# Nanobody substitutions against a PilZ domain-containing protein

The target is a PilZ domain-containing protein from Oceanospirillaceae, and the sequence may cover only one domain.

Target sequence: MTVQTSADQRMEPRWVLKSTVSVFQTDTKEYLGLLVNCSTAGLMLSTYQPMEPGVTINIDLVDIPPNIDGRRTGQCTAEVMWSDQLTPSLYGSGCRVIEATDIMRSMMKQYTHT

Starting nanobody (VHH): DVQLVESGGGLVQAGGSLRLSCAASGFTLGSSHVYWGRQAPGKGREWVSDISPNGGKKYYASSVKGRFTISRDNAKNTLYLQMNNLKPEDTALYYCVKLDLYFNGSIEYVWGQGTQVTVSS

Modelled complex:
């Protein structure tokens, strides 16, 4: 039996997906970009529009094969904690998860444990 | 291992065209951010163009907009740059870059070796 501890989180393990986890704005369905990484309480996103620290966003994370058998959509509310421009078109942002659906929490747990 | 291998460069007269390829291995192009850059002799590196992982958003440096077109073939895991109406100012080593962002805010770059484009006047 493996128990996740705070020490595991301090190592900030690199998470590698077999396929893309796409990020969409919940209300408008606008494509934002990719989930880059996550922890038990946070997300790192790369998007093709700027994010302003302090803003709360509602996002859908869409996960498809081969990550899982079928299609899975997690939904969460997150606060943007920091954002940096990576290229003239691309932004990287770290977010704190405020609220999440059960599916979203399950996705985050699976991604951080592999 | 992650690899990016560029090809398609060469010597071309001004006004001509070339199509560059960037063959990726060790990862899937649609799961990562990969872009074209270039470096002219004695100059710093310049971002040229990128395409979103879903293929729906394409971006270009102002110096190449309207002349260059980025595209991707997912079946071949290959990124392309179609370069039309080439100018001597486009002379550079062209390379593709895989950009990885980690949770601690650090950025890792994987660079291809590049393919030389030389535009004669």
């Amino acid at each position: 039996m493996t128990v996740q501890t705070s020490a595991d989180q301090r190592m900030e393990p690199r998470w590698v997906l077999k396929s893309t986890v796409s990020v969409f704005q919940t209300d408008t369905k606008e494509y934002l970009g990719l989930l880059v990484n996550c922890s038990t309480a946070g997300l790192m996103l790369s998007t093709y529009q700027p994010m302003e620290p302090g803003v709360t966003i509602n996002i859908d994370l869409v996960d498809i094969p081969p990550n899982i058998d079928g299609r899975r959509t997690g939904q969460c509310t997150a606060e943007v904690m920091w954002s940096d421009q990576l290229t003239p078109s691309l932004y990287g942002s770290g977010c704190r998860v405020i609220e999440a659906t059960d599916i979203m929490r399950s996705m985050m747990k699976q991604y951080t444990h592999t | 291992d992650v690899q990016l291998v560029e090809s398609g460069g060469g010597l071309v007269q001004a006004g001509g065209s070339l199509r560059l390829s960037c063959a990726a291995s060790g990862f899937t192009l649609g799961s990562s951010h990969v872009y074209w850059g270039r470096q002219a002799p004695g100059k710093g590196r310049e971002w040229v163009s990128d395409i979103s992982p879903n293929g729906g958003k394409k971006y270009y440096a102002s110096s190449v907009k309207g002349r260059f077109t980025i595209s991707r073939d997912n079946a071949k895991n290959t990124l392309y740059l179609q370069m039309n109406n080439l100018k001597p100012e486009d002379t550079a080593l062209y390379y593709c870059v895989k950009l990885d962002l980690y949770f601690n805010g650090s950025i890792e770059y994987v660079w291809g070796q590049g393919t030389q484009v030389t535009v004669s006047s």

The site on the target combines strand residues, including Leu34, Ser46, Leu86, Thr87 and Leu90, with loop residues such as Arg14, Tyr31, Tyr48 and Ser89. The nanobody meets it with its three binding loops, CDR1 to CDR3, and framework Trp47.

All structures and outcomes here are computed by a model, not measured. Numbering is sequential along each chain, and residues belong to the binder unless assigned to the target. Each variant is built on and compared with the baseline, the best design so far.

## Asp50Ser + Tyr59Leu

What happens when two CDR2 side chains shrink?

Prediction: The variant is less likely to bind, by the model, and is set aside. In the baseline, Asp50 hydrogen-bonds to target Thr87 and Ser89, while Tyr59 rests against target Tyr48 and Ser89. The variant cannot be placed reliably, so its contacts are unknown.

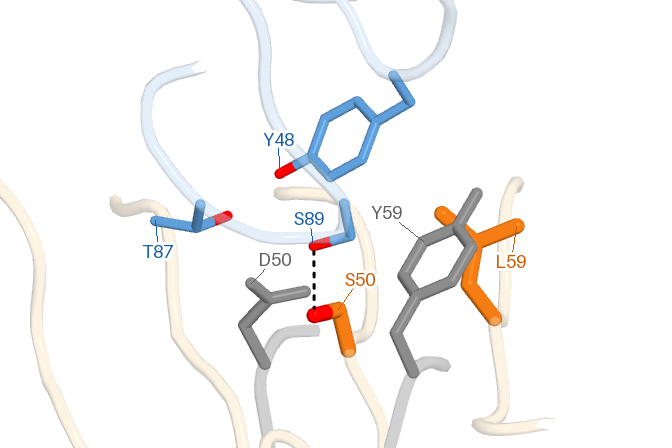
Asp50Ser + Tyr59Leu near target Tyr48, Thr87 and Ser89, with old side chains gray, new ones orange and target residues blue. The close-ups each come from a single predicted structure, whose polar contacts are dashed; the text follows the consensus of the predictions, so the two can differ.

## His33Tyr

How does tyrosine fare at position 33 of CDR1?

Prediction: The calculation strongly disfavors it, and histidine stays. His33 nestles among target Leu34, Ser46, Tyr48 and Leu90, hydrogen-bonding to the serine and tyrosine. The variant has no dependable pose, perhaps because the longer side chain cannot fit this arrangement.

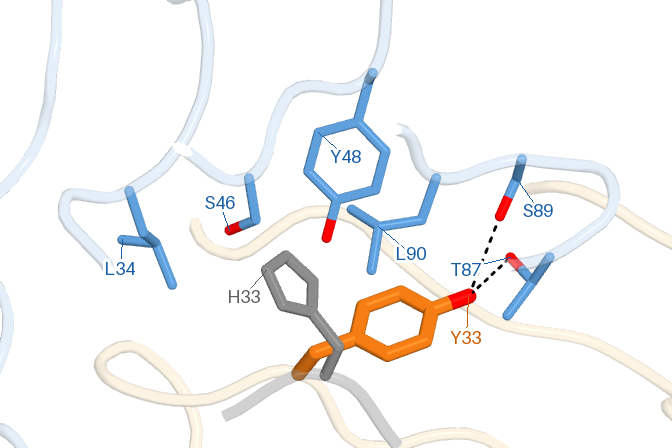
His33Tyr among target Leu34, Ser46, Tyr48 and Leu90.

## Gly30Thr + Lys57Met

What follows from adding a CDR1 side chain and removing a CDR2 charge?

Prediction: The pair is predicted to be neutral and is not kept. The backbone hydrogen bond from Gly30 to target Thr20 gives way to glancing contact with target Thr20 and Leu34. Met57 loses lysine's salt bridge to target Glu30 but lies against target Tyr31 and Tyr48, which may compensate.

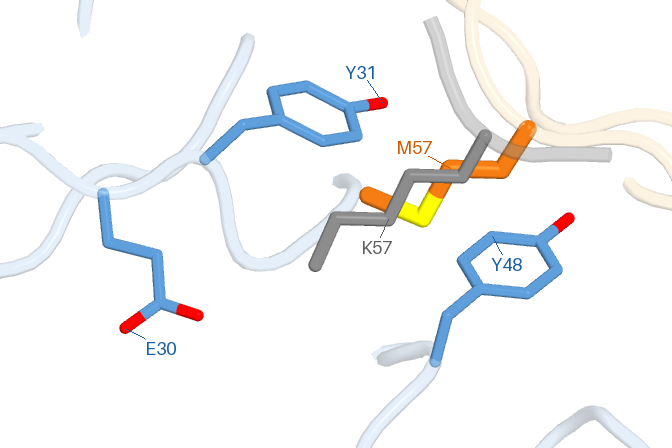
Lys57Met beside target Glu30, Tyr31 and Tyr48.

## Asp50Ser

What does serine at position 50 do alone?

Prediction: Binding becomes much less likely, by the model, so Asp50 remains. No reliable pose emerges. Serine is shorter and uncharged, and probably cannot reproduce the carboxylate's hydrogen bonds to target Thr87 and Ser89.

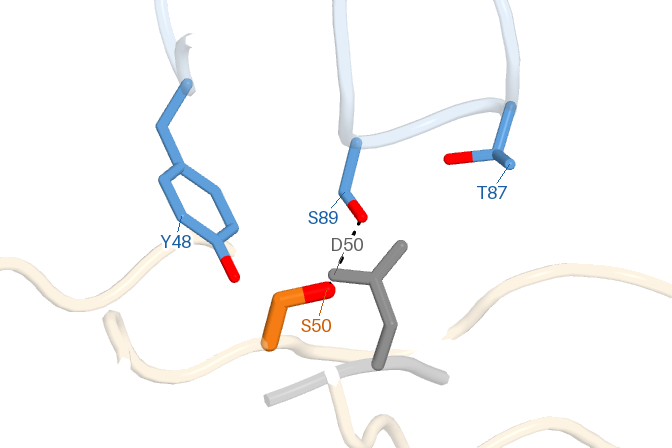
Asp50Ser with target Tyr48, Thr87 and Ser89.

## Tyr59Phe

Does the hydroxyl at position 59 matter?

Prediction: Its removal is favored by the calculation, and Phe59 enters the baseline. The ring still lies against target Tyr48 and Ser89, while Lys57 gains a hydrogen bond to the backbone of target Tyr31. The ring appears sufficient here, and the hydroxyl may be costly to bury.

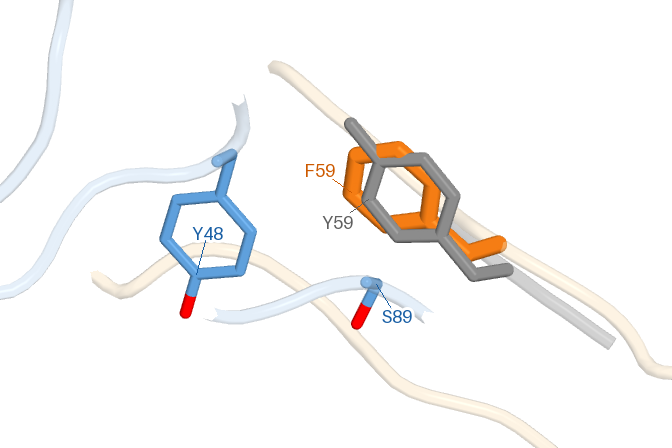
Tyr59Phe beside target Tyr48 and Ser89.

## Asp50Thr + Phe59Trp

How do a branched alcohol and a larger ring fare together?

Prediction: They are predicted to be strongly deleterious and are dropped. With no trustworthy pose, neither the hydrogen bonds at position 50 nor the packing at 59 can be traced. The lost charge, the added bulk or both could be responsible.

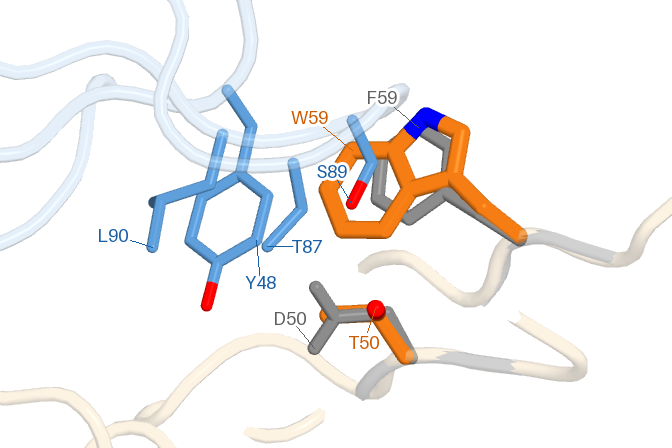
Asp50Thr + Phe59Trp overlaid on the baseline pose, with target Tyr48, Thr87, Ser89 and Leu90.

## His33Trp

Can tryptophan, which also has a ring NH, stand in for histidine?

Prediction: This variant is far less likely to bind, by the model, and His33 is retained. As with tyrosine, the binder's placement becomes uncertain. A larger ring seems poorly suited to hydrogen-bonding with both Ser46 and Tyr48 of the target.

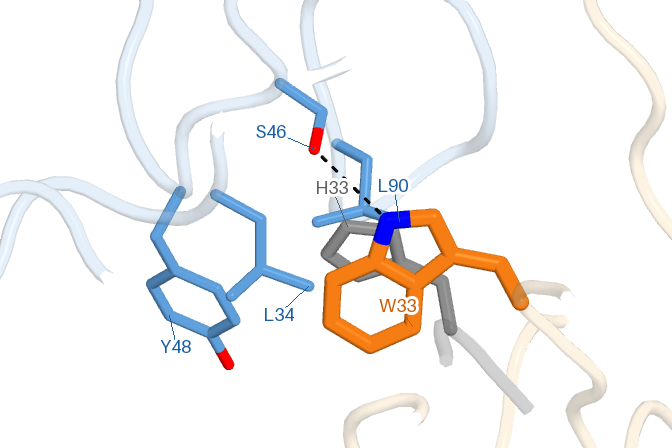
His33Trp among target Leu34, Ser46, Tyr48 and Leu90.

## Lys57Phe

What if an aromatic ring replaces this CDR2 lysine?

Prediction: The calculation disfavors the exchange, so Lys57 stays. Phenylalanine touches target Tyr31 but forfeits the hydrogen bond to its backbone and the salt bridge to target Glu30. Since methionine is tolerated in an earlier pair, shape or rigidity may matter as well as charge.

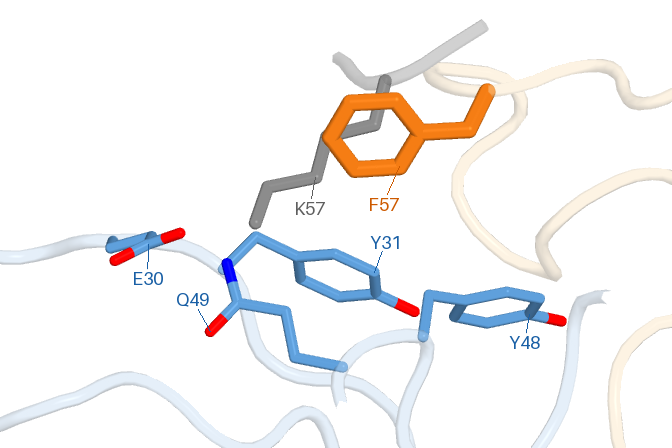
Lys57Phe near target Glu30, Tyr31 and Tyr48.

## Asn54Ile

How does a hydrophobic residue fare at position 54 of CDR2?

Prediction: It is predicted to be neutral, leaving the baseline unchanged. Ile54 keeps the contact with target Tyr31 and adds target Phe24. The pose shifts, bringing Ser52 and Pro53 against target Tyr31 but breaking the Lys57 hydrogen bond, so gains and losses may cancel.

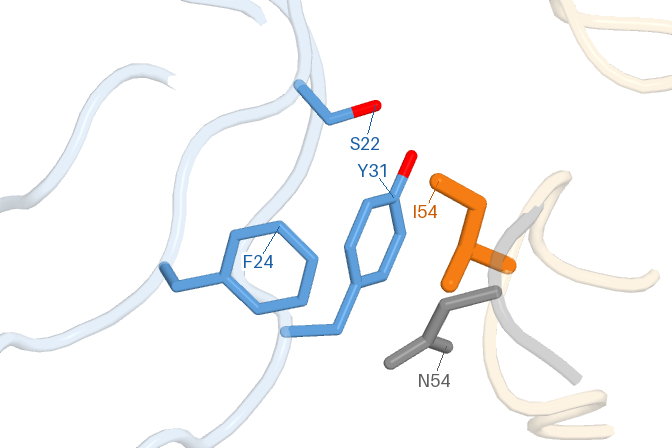
Asn54Ile with target Ser22, Phe24 and Tyr31.

## Asp50Asn

What happens when an amide replaces the carboxylate?

Prediction: Asparagine is heavily disfavored by the calculation, and Asp50 is kept. The model cannot settle on a placement. Because asparagine nearly matches aspartate in size, the result suggests that target Thr87 and Ser89 need a charged hydrogen-bond acceptor opposite them.

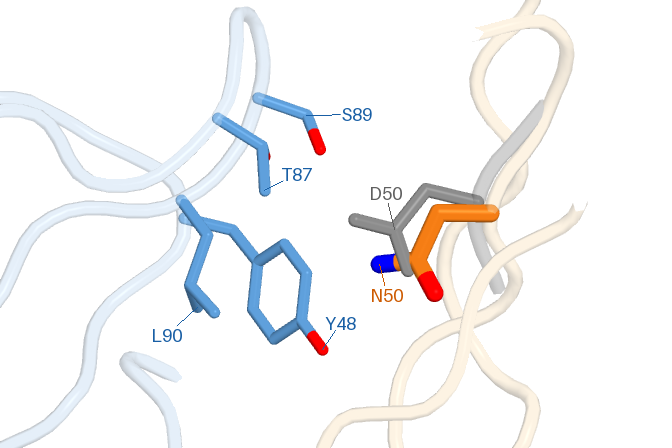
Asp50Asn overlaid on the baseline pose, with target Tyr48, Thr87, Ser89 and Leu90.

## Tyr35His

What does a smaller ring do at position 35 of CDR1?

Prediction: The variant is more likely to bind, by the model, and becomes the baseline. Tyr35 leans on target Thr87, which His35 only grazes. Trp47 gains contact with target Ser89, while Leu99 and Leu101 lose contact with target Leu86 and Gly92, respectively. These changes do not clearly explain the gain.

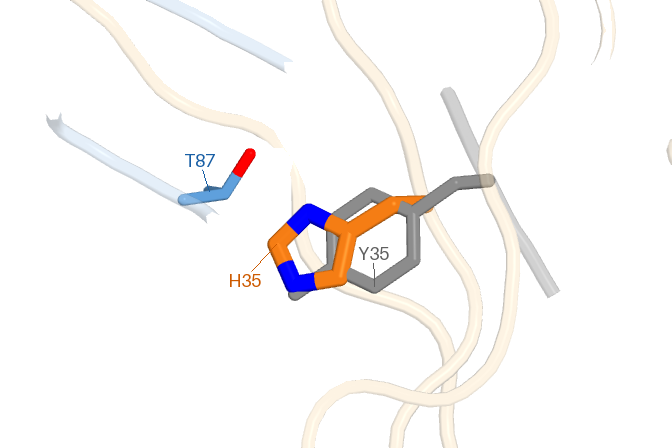
Tyr35His beside target Thr87.

## Asn54Ile + Tyr102Ser

How does Ile54 fare alongside a smaller CDR3 residue?

Prediction: The pair is predicted to be beneficial, and both substitutions are carried forward. Ile54 again reaches target Phe24 as well as Tyr31. Tyr102 lies against target Arg14, whereas Ser102 just brushes target Val36. The binder shifts, settling Asp50 against target Ser89 and losing, among other contacts, the Lys57 salt bridge. Ile54 alone is neutral on an earlier baseline, which hints at a role for Ser102 without isolating it.

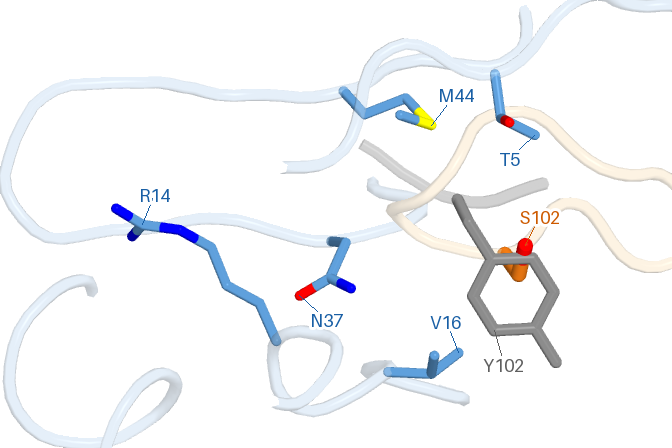
Tyr102Ser near target Arg14, Val16, Asn37 and Met44.

## Ser102Thr

What does an extra methyl group do here?

Prediction: The calculation has no clear preference, so Ser102 remains. Threonine keeps the faint contact with target Val36 and also skims target Asn37 and Met44. Such light contacts probably contribute little.

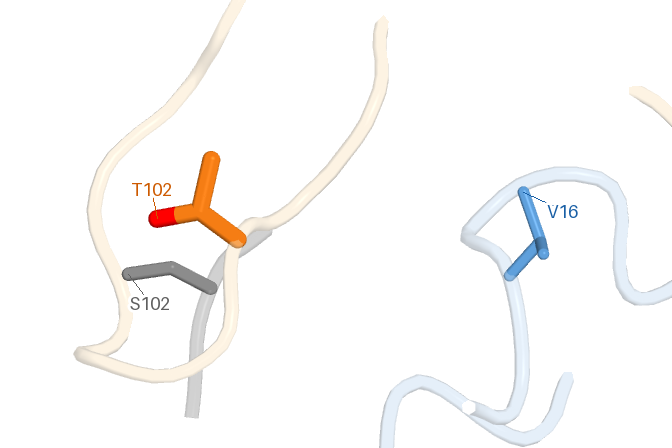
Ser102Thr with target Val16.

## Phe59Tyr + Ser102Tyr

What if both positions return to tyrosine?

Prediction: The model makes binding much less likely, and the baseline stands. Tyr59 meets target Tyr48 and Ser89 just as phenylalanine does, while Tyr102 rests on target Val16 instead of grazing Val36. Asp50 loses its packing against target Ser89. The result agrees with the earlier gains, though it cannot be assigned to either tyrosine alone.

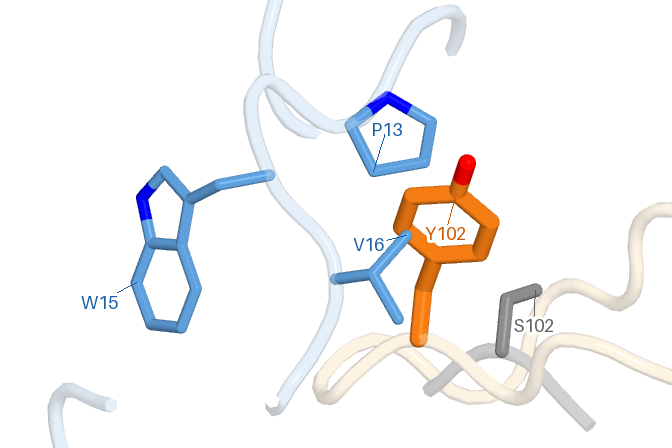
Ser102Tyr near target Pro13, Trp15 and Val16.

## Ser52Met + Pro53Leu

How do two larger, hydrophobic neighbors fare in CDR2?

Prediction: The calculation favors them, and both join the baseline. Met52 keeps serine's contacts with target Tyr31 and Tyr48. Leu53 lies against target Tyr31 and Leu34, where proline meets target Tyr31 and Tyr48, and Trp47 gains contact with target Thr87. The larger side chains may together cover this aromatic, hydrophobic patch more fully.

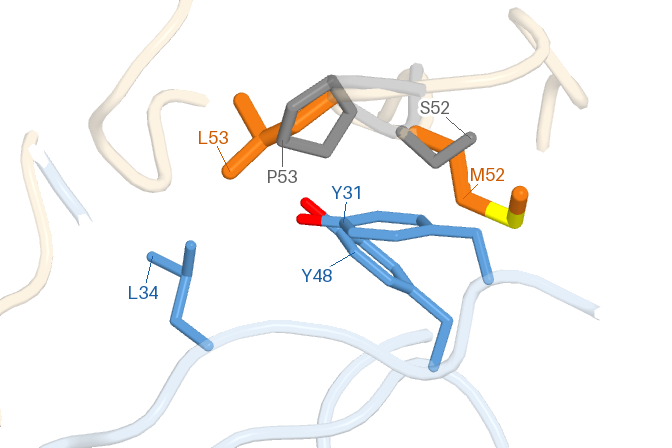
Ser52Met + Pro53Leu with target Tyr31, Leu34 and Tyr48.

## Ile54Val + Ile107Leu

Does the exact shape of these aliphatic side chains matter?

Prediction: The variant is about as likely to bind, by the model, and is not adopted. Val54 still touches target Tyr31, and Leu107 in CDR3 still meets target Leu86. Both sites appear to tolerate modest changes that preserve hydrophobic contact.

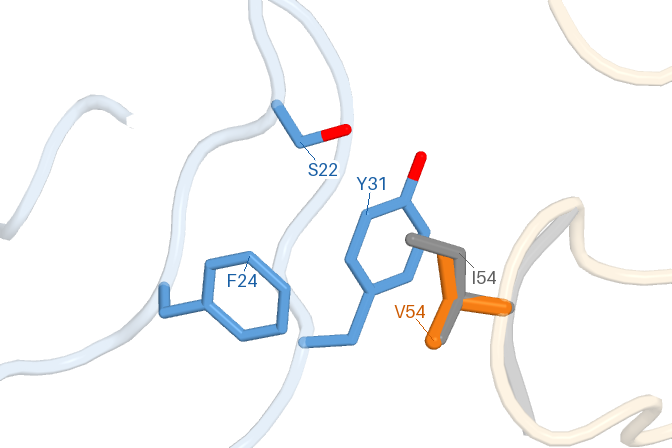
Ile54Val near target Ser22, Phe24 and Tyr31.

## His35Tyr + Met52Ala

What follows from restoring Tyr35 while trimming position 52?

Prediction: The combination is predicted to be neutral, so His35 and Met52 stay. Tyr35 regains fuller contact with target Thr87, while Ala52 keeps target Tyr48 but loses Tyr31. Neither His35 nor Met52 looks indispensable, although their separate effects are unresolved here.

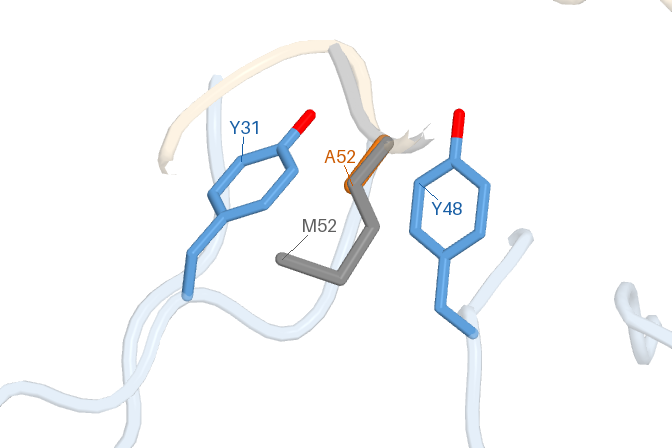
Met52Ala beside target Tyr31 and Tyr48.

## His33Trp

How does tryptophan fare now that the neighboring CDR2 has changed?

Prediction: It is predicted to be highly deleterious, and histidine stays. This time a pose is available: Trp33 touches the same target residues plus Gly33 and keeps the hydrogen bond to target Ser46, but loses the one to target Tyr48. Asp50 also loses its packing against target Ser89. Extra surface apparently cannot make up for disturbed polar geometry.

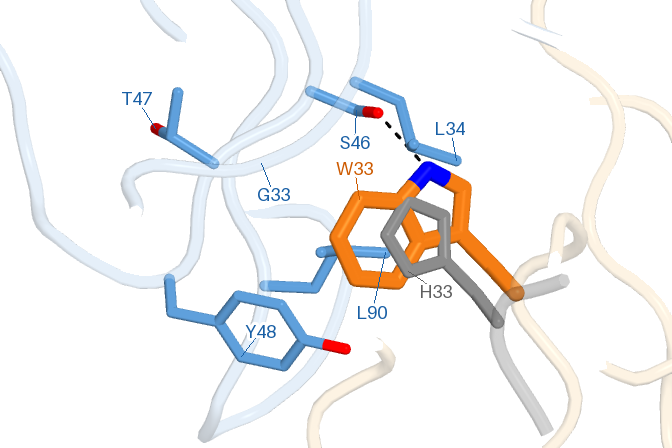
His33Trp among target Gly33, Leu34, Ser46, Tyr48 and Leu90.

## Asp50Ser + Met52Ile

What does Ser50 do with a branched residue at position 52?

Prediction: The pair is strongly disfavored by the calculation and is discarded. In the baseline, Asp50 hydrogen-bonds to target Ser89 and Met52 lies against target Tyr31 and Tyr48; the variant's placement is too uncertain to compare. Losing aspartate is the likely cause, given Asp50Ser alone, though Ile52 may contribute.

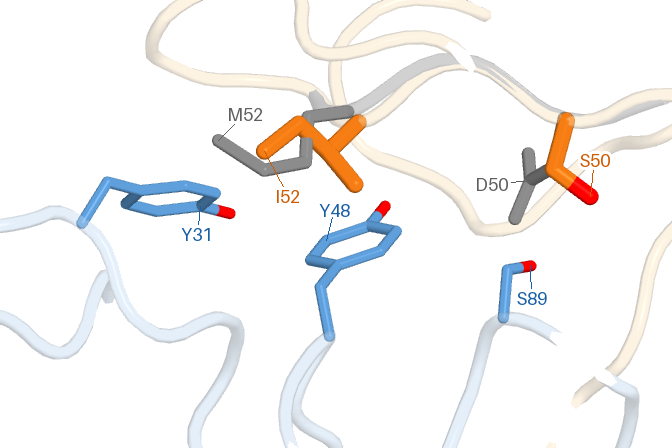
Asp50Ser + Met52Ile overlaid on the baseline pose, with target Tyr31, Tyr48 and Ser89.

## The final design

The best design carries Tyr35His + Ser52Met + Pro53Leu + Asn54Ile + Tyr59Phe + Tyr102Ser. By the model, it is far more likely to bind than the starting nanobody, and its interface is predicted with confidence.

Final sequence: DVQLVESGGGLVQAGGSLRLSCAASGFTLGSSHVHWGRQAPGKGREWVSDIMLIGGKKFYASSVKGRFTISRDNAKNTLYLQMNNLKPEDTALYYCVKLDLSFNGSIEYVWGQGTQVTVSS

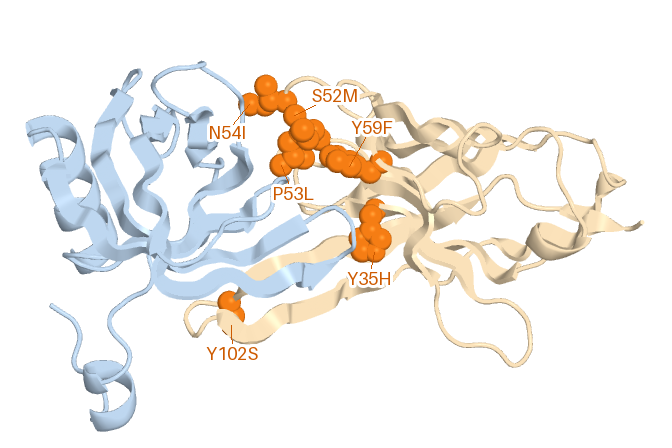
The final complex, with the target pale blue, the binder pale orange and the side chains that differ from the start as orange spheres.

## What this target wants from a binder

The predictions favor two polar anchors: His33, hydrogen-bonded to target Ser46 and Tyr48, and Asp50, hydrogen-bonded to target Ser89. Larger rings at 33 and uncharged residues at 50 are disfavored in every variant that carries them.

Around these anchors, the model favors hydrophobic cover. Positions 52 to 54 gather around target Tyr31, Leu34 and Tyr48, with some latitude in size, and position 59 prefers phenylalanine to tyrosine. Framework Trp47 meets target Thr87 and Pro88, while Leu101, Phe103 and Ile107 cover target Val36, Asn37 and Leu86; of these four binder positions, only 107 is varied.

The predictions also argue against phenylalanine at 57 and lean toward serine or threonine over tyrosine at 102, though that comparison rests on paired substitutions.